# Substitutions in an antibody Fv modelled against a DUF2969 family protein

The starting design was an antibody Fv whose heavy chain (HC) and light chain (LC) lay across a strand, a helix and an adjoining loop of the target, a DUF2969 family protein.

Target sequence: MSKKNKAVEVDIIETDRHKGDQVDLEVKVKKKTIGQIQKKPGQNQVSALMSSGKKRQVKSVDEAIQAIIAEYNLHDL

Starting design: VH: QVQLVQSGAEVKKPGASVKVSCKASGYTFLNYAINWVRQAPGQGLEWMGEIIMNADLTYYDEKFQGRVTMTRDTSISTAYMELSRLRSDDTAVYYCARNNYKEGGSFAYWGQGTTVTVSS VL: DIQMTQSPSFLSASVGDRVTITCRASQSVNDLLAWYQQKPEKAPKRLIYKASNLDSGVPSRFSGSGSGTEFTLTISSLQPEDFATYYCQQLNTNPSTFGQGTKLEIK

Computed backbone of the complex, before any changes:
């Protein structure tokens, strides 16, 4: 049997602030929040809050999700 | 034991490019990120960017955006930093460093440095 | 960008002295701050991570404190091998930024 795949199942949950053009998302693994994603209306950048507490500005929600998962996987080592 | 071994010194003319390598050993290359930091003669440390090995993600200081490219070759556990359109004020020692997110992302391990001299 | 301001930029001290170096951030960096020692012609060496955690193999005379915007590195009894340049680094927000450095020289 090969080594267990490190891919994790991730849920993307809209918060109460996620309305209209405002993006406000939580990223979860097994019901634990591992990051947050925010984009204010009219802004080009998306803010990703990592599980480490570090903030990164990225170009899209998809990049924010990718960054949060990647950093979570590095922490889990 | 963790080691980061960098390529040798380079002398370049303005307008050229330089590509510095950083070969990692003693740990699982994909489990960590590599950062690049430079230091001009007699000056302080300047962060240039970060490459996250397991996700092919890069973050650059905007001062270098459009001139810097950070890559890796996972088959030989090596990270690269390429700086283009060199100017005399790019003369510096260039370091690679491995961060550890459990330790706040700080750099416990550094390469020995690569001197890049840009002279006309 | 978060500006990191170290003080003093230069410090002359004697063996046995207590030395304090400060680092101020232009906005909060929480505890995501590291301290490095650098000797001439050498790569930096990490001393402190997450503001107050002493790195393995670093003598106990080194300590770090602070959170938010103000941080200190303290050397309780200066030794000959401690003459170097010291840098703080914030890791909270990209771009990561270093202080300008504090050069510590023997009197």
């Amino acid at each position: 049997m090969s080594k267990k795949n490190k891919a994790v199942e991730v849920d993307i949950i809209e918060t109460d602030r996620h309305k209209g053009d405002q993006v406000d998302l939580e990223v979860k693994v097994k019901k634990k929040t591992i990051g947050q994603i925010q984009k204010k209306p009219g802004q080009n950048q998306v803010s990703a809050l990592m599980s480490s507490g570090k903030k990164r500005q990225v170009k899209s929600v998809d990049e924010a999700i990718q960054a949060i998962i990647a950093e979570y996987n590095l922490h889990d080592l | 034991q963790v080691q980061l071994v960098q390529s040798g010194a380079e002398v370049k003319k303005p307008g050229a490019s330089v590509k510095v390598s950083c070969k990692a050993s003693g740990y699982t290359f994909l489990n960590y990120a590599i950062n690049w930091v430079r230091q001009a003669p007699g000056q302080g440390l300047e962060w240039m960017g970060e490459i996250i090995m397991n996700a092919d993600l890069t973050y650059y200081d905007e001062k270098f955006q459009g001139r810097v490219t950070m890559t890796r070759d996972t088959s030989i556990s090596t990270a690269y930093m390429e700086l283009s359109r060199l100017r005399s004020d790019d003369t510096a020692v260039y370091y690679c460093a491995r961060n550890n997110y459990k330790e706040g992302g700080s750099f416990a391990y550094w390469g020995q440095g690569t001197t890049v001299t840009v002279s006309s | 960008d978060i500006q990191m301001t170290q003080s003093p930029s230069f410090l002359s001290a004697s063996v046995g002295d207590r030395v304090t170096i400060t680092c101020r951030a232009s906005q909060s960096v929480n505890d995501l701050l590291a301290w490095y020692q650098q000797k001439p012609e050498k790569a930096p060496k990490r001393l402190i991570y997450k503001a107050s955690n002493l790195d393995s193999g670093v003598p106990s005379r080194f300590s770090g404190s602070g959170s938010g915007t103000e941080f200190t590195l303290t050397i309780s009894s200066l030794q000959p091998e401690d003459f170097a340049t010291y840098y703080c680094q914030q890791l909270n927000t990209n771009p990561s930024t270093f202080g300008q450095g504090t050069k510590l020289e023997i009197k």

Structures and binding effects alike were computed with a model, not measured. Numbering ran sequentially along each chain, and residues without an HC or LC prefix belong to the target.

The third LC loop followed the target strand, with LC Leu91 and LC Asn94 hydrogen-bonded to Lys54 and LC Asn92 paired with the Lys55 backbone. Arg56 met HC Glu50 through a salt bridge, HC Tyr59 through packing and HC Tyr101 through a hydrogen bond. Along the helix and just beyond it, HC Leu57 rested against Gln66, HC Asn54 against Leu74, and HC Tyr101 against Glu71 and Leu74. Each trial modified the best design so far, the incumbent, and was compared with it.

## Trial 1: LC p.Asn92Tyr

LC p.Asn92Tyr increased predicted affinity and was carried forward. The backbone pairing with Lys55 persisted, the new ring packed against that lysine, and LC Thr93 gained a hydrogen bond to its backbone. Covering the lysine's long aliphatic stem probably helped.

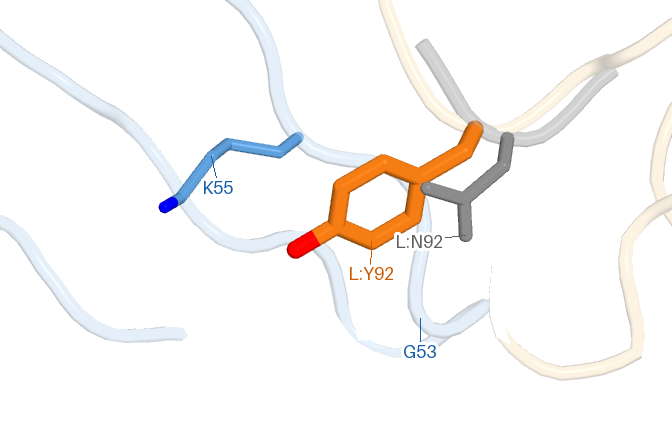
LC p.Asn92Tyr near Gly53 and Lys55, with the old side chain gray, the new one orange and target residues blue. These views use one predicted model apiece and draw its polar contacts as dashes; the text follows the consensus of the predictions, so the two can differ.

## Trial 2: HC p.Asn54Lys

HC p.Asn54Lys scored below the incumbent. The asparagine, which by now hydrogen-bonded to the Ala70 backbone, gave way to a lysine that only grazed Asn73. HC Tyr101 also exchanged its bond to Arg56 for contacts with Ser51 and Ser52. A short amide apparently suited this end of the helix better than a long, flexible cation.

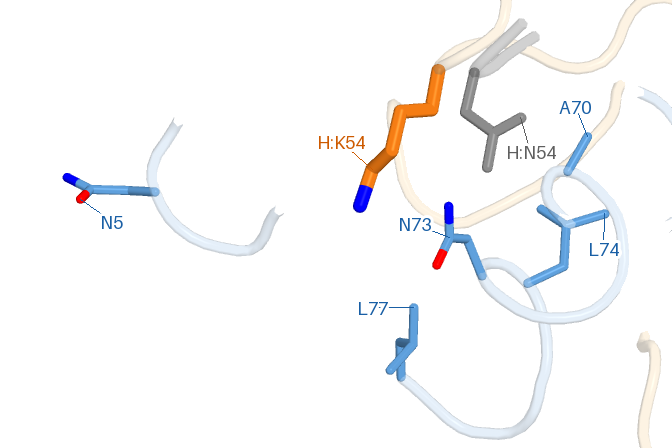
HC p.Asn54Lys among Asn5, Ala70, Asn73, Leu74 and Leu77.

## Trial 3: HC p.Asn54Met/HC p.Tyr101Asp/LC p.Leu91Asp

HC p.Asn54Met/HC p.Tyr101Asp/LC p.Leu91Asp left predicted binding essentially unchanged, and the incumbent stayed. HC Met54 packed against Ala70 without the hydrogen bond, while HC Asp101 kept none of the tyrosine's contacts with Arg56, Glu71 and Leu74. LC Asp91, however, formed a salt bridge with Lys54. Gains and losses may have cancelled.

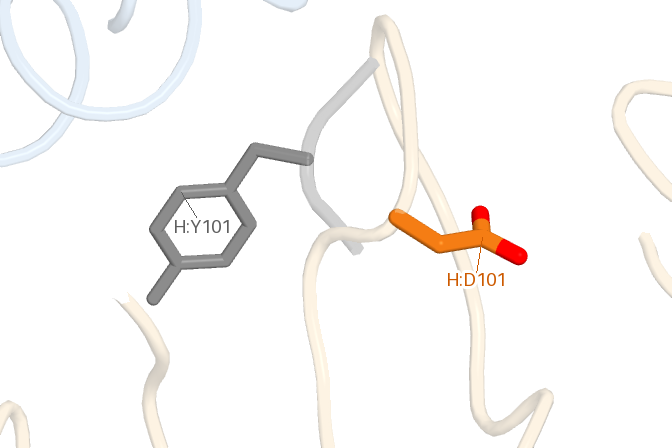
HC p.Tyr101Asp, with the old binder laid onto the new pose and no target residue close enough to draw.

## Trial 4: HC p.Leu30Thr/LC p.Leu91Asp/LC p.Asn94Thr

With HC p.Leu30Thr/LC p.Leu91Asp/LC p.Asn94Thr, predicted binding was stronger, and all three substitutions were retained. LC Asp91 added a salt bridge to Lys54 while preserving its backbone hydrogen bond. LC Thr94 bonded to Arg56, whereas the incumbent's asparagine had only skimmed the strand. HC position 30 remained marginal to Leu74, although HC Ile52 now packed there. The new polar contacts with the basic strand offered a likely explanation, but no substitution was tested alone.

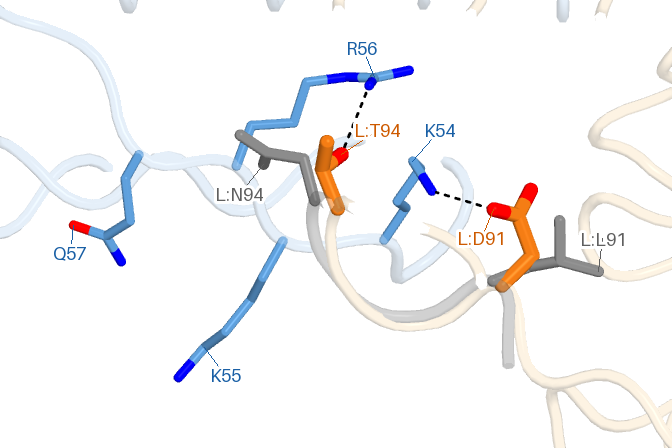
LC p.Leu91Asp/LC p.Asn94Thr alongside Lys54, Lys55, Arg56 and Gln57.

## Trial 5: LC p.Asp91Tyr

Predicted affinity decreased with LC p.Asp91Tyr. The backbone hydrogen bond to Lys54 survived, but the neutral ring could not form the salt bridge. This single substitution supported a role for the negative charge at LC position 91.

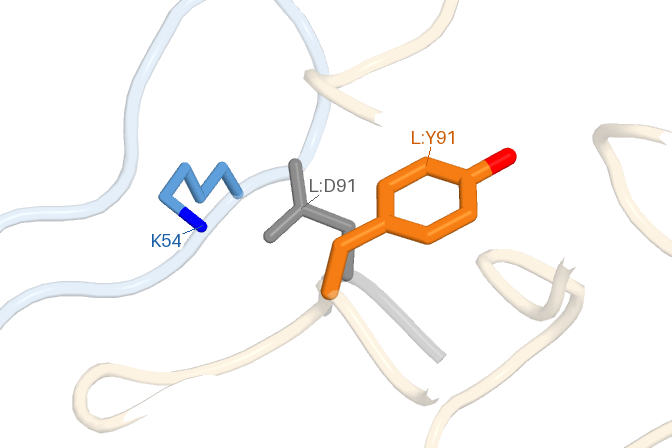
LC p.Asp91Tyr beside Lys54.

## Trial 6: LC p.Tyr92Arg

LC p.Tyr92Arg scored about level with the incumbent and was not adopted. Arginine maintained both packing and backbone pairing with Lys55, and hydrogen-bonded to the backbone of Gly53, where tyrosine had packed. Its positive charge lay near that of Lys55, possibly offsetting the added bond.

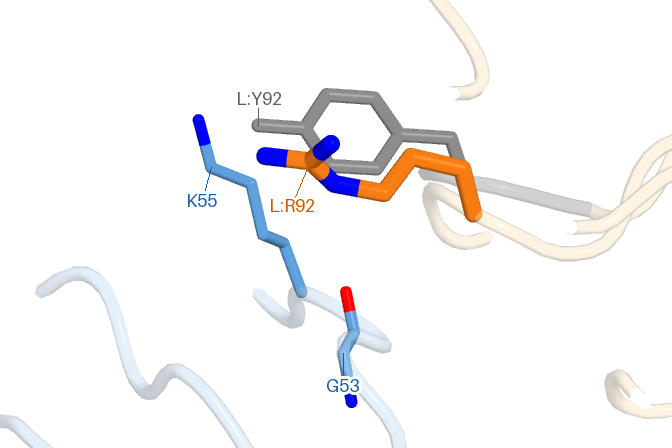
LC p.Tyr92Arg next to Gly53 and Lys55.

## Trial 7: HC p.Ala55Trp

Predicted binding was weaker after HC p.Ala55Trp. The indole lay against Ile69 and Ala70, where alanine had scarcely reached the helix. Meanwhile, HC Asn54 lost its contacts with Ala70 and Leu74, and HC Leu57 left Ala67. The added bulk seemed to cost its neighbours more than it contributed.

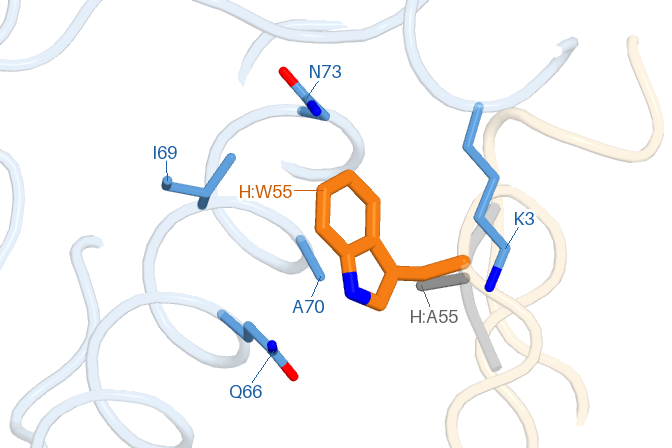
HC p.Ala55Trp with Lys3, Gln66, Ile69, Ala70 and Asn73.

## Trial 8: HC p.Asn54Met/HC p.Leu57His

HC p.Asn54Met/HC p.Leu57His scored far below the incumbent. Methionine gave up the Ala70 hydrogen bond and Leu74 packing for glancing contact with Asn5 and Asn73. Histidine kept the leucine's contact with Ala67 but lost Gln66. Loosening two holds on the helix may have explained the large drop, despite new packing by nearby residues.

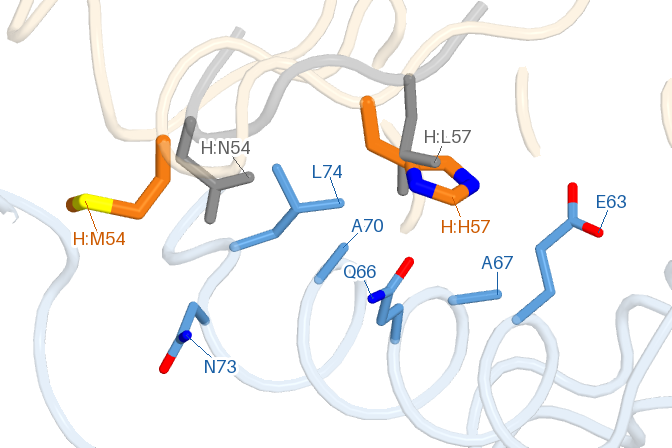
HC p.Asn54Met/HC p.Leu57His along Glu63, Gln66, Ala67, Ala70, Asn73 and Leu74.

## Trial 9: HC p.Tyr101Trp

HC p.Tyr101Trp decreased predicted affinity. Tryptophan still covered Glu71 and Leu74 and also reached His75, but the Arg56 hydrogen bond and Ser52 contact disappeared, as did HC Ile52 packing against Leu74. The site appeared to prefer tyrosine's smaller ring and its hydroxyl, which can accept a hydrogen bond from arginine.

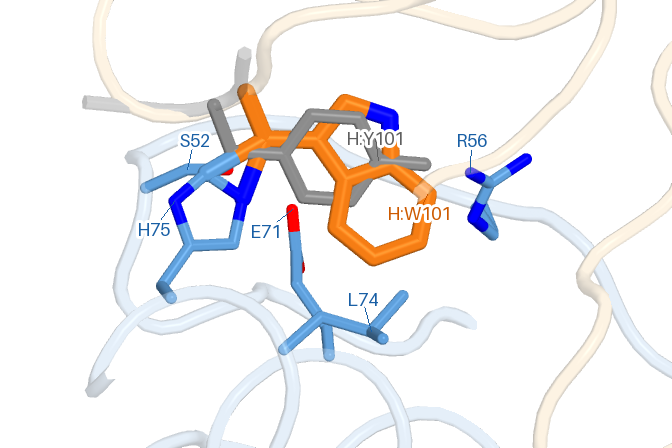
HC p.Tyr101Trp amid Ser52, Arg56, Glu71, Leu74 and His75.

## Trial 10: HC p.Ala33Met/LC p.Tyr92Glu

The pair HC p.Ala33Met/LC p.Tyr92Glu gave weaker predicted binding. HC Met33 packed against Leu74, which alanine had hardly reached, and LC Glu92 traded Gly53 packing for a salt bridge with Lys55. HC Glu50 also gained a salt bridge, to Lys54. However, HC Ile52 left Leu74, HC Tyr101 lost its bond to Arg56, and LC Asp91 lost its backbone bond to Lys54. These disturbances plausibly outweighed the gains, though neither substitution could be singled out.

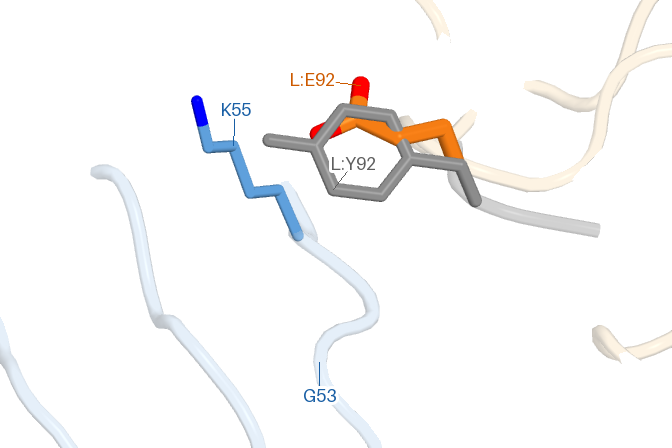
LC p.Tyr92Glu beside Gly53 and Lys55.

## Trial 11: HC p.Asn54Val

The HC p.Asn54Val variant scored below the incumbent. Valine packed against Asn5 instead of Leu74, and its nonpolar side chain could not hydrogen-bond to the Ala70 backbone. Those local losses were the simplest explanation.

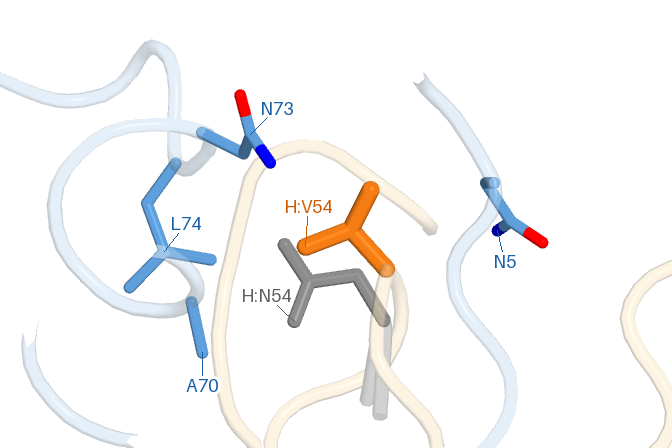
HC p.Asn54Val near Asn5, Ala70, Asn73 and Leu74.

## Trial 12: HC p.Asn54Tyr

With HC p.Asn54Tyr, predicted affinity decreased. Tyrosine packed against Asn5 and Asn73 and hydrogen-bonded to Asn73 and the Lys6 backbone. These interactions apparently did not make up for asparagine's compact fit against Ala70 and Leu74.

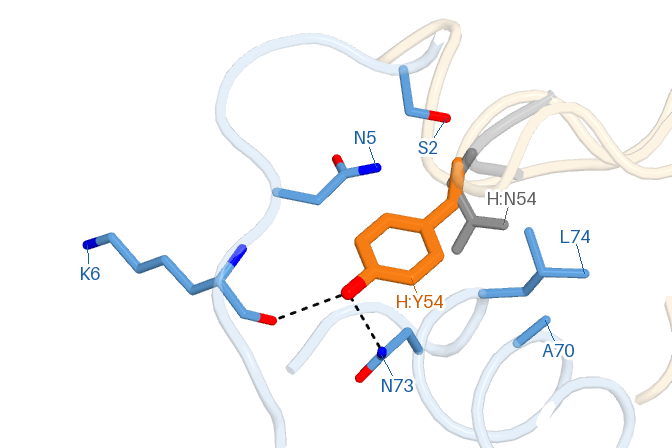
HC p.Asn54Tyr among Ser2, Asn5, Lys6, Ala70, Asn73 and Leu74.

## Trial 13: HC p.Glu50Tyr/HC p.Lys102Met

Predicted binding was far weaker for HC p.Glu50Tyr/HC p.Lys102Met. In the incumbent, HC Glu50 formed a salt bridge with Arg56, and HC Lys102 lay against His75 and Leu77. The variant could not be placed reliably on the target, so its contacts were unknown. Removing the charged partner of Arg56 was a plausible cause, but its effect could not be separated from that of the second substitution.

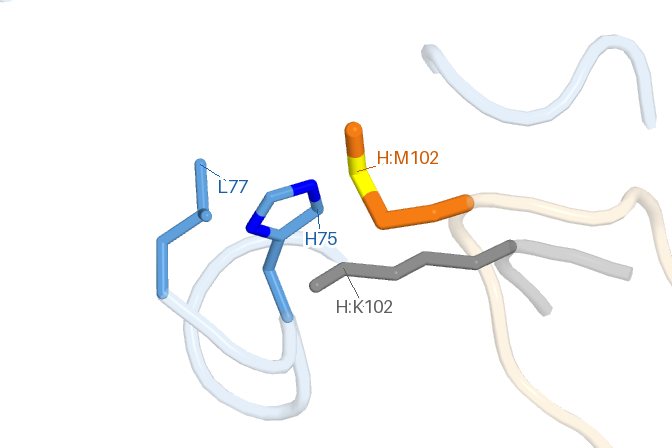
HC p.Lys102Met with His75 and Leu77.

## Trial 14: HC p.Asn31Ile/HC p.Asn54Thr/LC p.Thr93Gln

HC p.Asn31Ile/HC p.Asn54Thr/LC p.Thr93Gln scored below the incumbent. HC Thr54 preserved the Ala70 hydrogen bond and Leu74 packing and also met Asn73. HC Ile31 and LC Gln93, like their predecessors, made only faint contact. The contacts did not explain the decline.

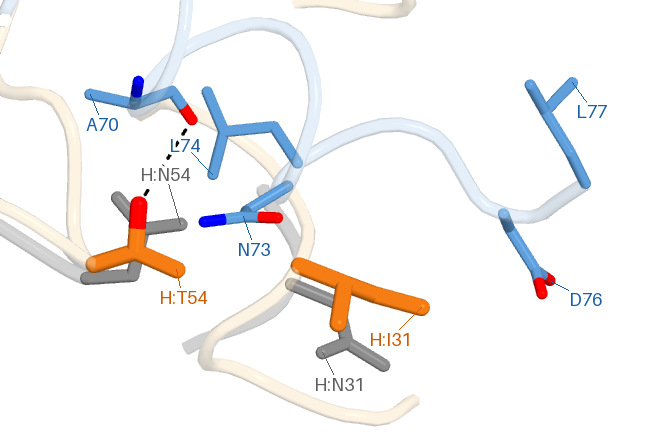
HC p.Asn31Ile/HC p.Asn54Thr near Ala70, Asn73, Leu74, Asp76 and Leu77.

## Trial 15: HC p.Asn54Lys/HC p.Tyr101Trp/LC p.Asp31Asn

HC p.Asn54Lys/HC p.Tyr101Trp/LC p.Asp31Asn sharply decreased predicted affinity. HC Lys54 lost the hold on Ala70 and Leu74, HC Trp101 retained only Leu74, and Arg56 lost its hydrogen bonds with both HC position 101 and LC Thr94. LC position 31 had no stable contact before or after. Each HC substitution had been unfavorable alone, so their costs probably accumulated.

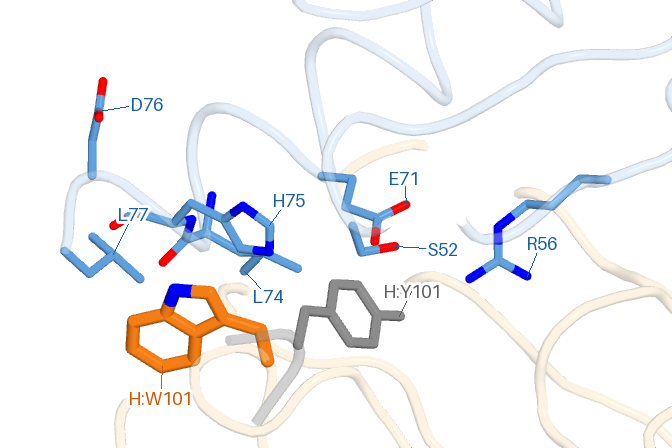
HC p.Tyr101Trp with Ser52, Arg56, Glu71, Leu74, His75, Asp76 and Leu77.

## Trial 16: LC p.Tyr92Gln/LC p.Thr93Leu

LC p.Tyr92Gln/LC p.Thr93Leu scored above the incumbent and replaced it. Glutamine kept the backbone pairing with Lys55 and hydrogen-bonded to the Gly53 backbone, as arginine had, but without a positive charge. Leucine, replacing a loosely engaged threonine, took over the Lys55 packing from tyrosine. This division of roles may have produced the gain. Elsewhere, HC Asn54 left Leu74 and moved its hydrogen bond from the backbone of Ala70 to that of Asn73.

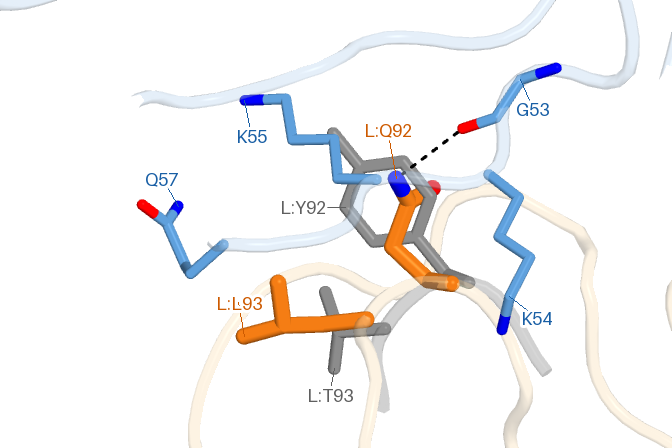
LC p.Tyr92Gln/LC p.Thr93Leu alongside Gly53, Lys54, Lys55 and Gln57.

## Final design: HC p.Leu30Thr/LC p.Leu91Asp/LC p.Asn92Gln/LC p.Thr93Leu/LC p.Asn94Thr

The trial 16 variant was the best of the series. It scored far above the starting design, and its interface was predicted with confidence.

Final sequence: VH: QVQLVQSGAEVKKPGASVKVSCKASGYTFTNYAINWVRQAPGQGLEWMGEIIMNADLTYYDEKFQGRVTMTRDTSISTAYMELSRLRSDDTAVYYCARNNYKEGGSFAYWGQGTTVTVSS VL: DIQMTQSPSFLSASVGDRVTITCRASQSVNDLLAWYQQKPEKAPKRLIYKASNLDSGVPSRFSGSGSGTEFTLTISSLQPEDFATYYCQQDQLTPSTFGQGTKLEIK

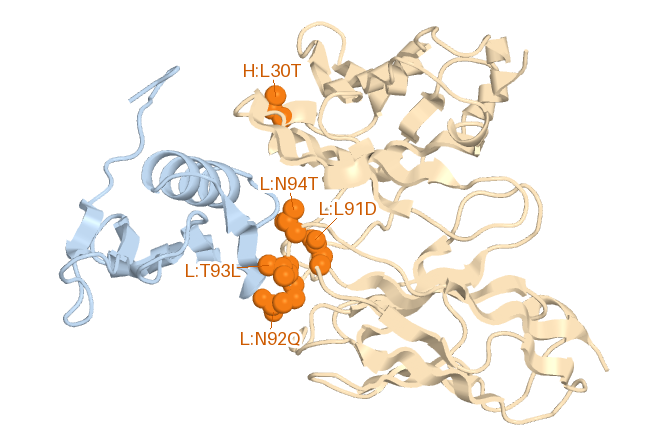
The final complex, with the target pale blue, the binder pale orange and side chains differing from the start as orange spheres.

## What the predictions favored

Along the basic Lys54–Arg56 strand, the predictions favored acidic partners, LC Asp91 for Lys54 and HC Glu50 for Arg56, although only the former was probed alone. The best design added a small hydrogen-bonding side chain, LC Thr94. Lys55 was best served by backbone pairing and nonpolar packing, supplied together by LC Gln92 and LC Leu93.

Around the helix and Leu74, the predictions favored tyrosine at HC position 101, combining packing with a bond to Arg56, and a short amide at HC position 54, where no variant replacing asparagine scored above its incumbent. A small residue suited HC position 55, and leucine remained the preferred side chain at HC position 57, though it was changed only in a pair.

The predictions argued against removing either acid, enlarging HC positions 55 or 101, or placing long, aromatic or nonpolar side chains at HC position 54. New contacts, even salt bridges, often failed to compensate when established hydrogen bonds and packing were displaced.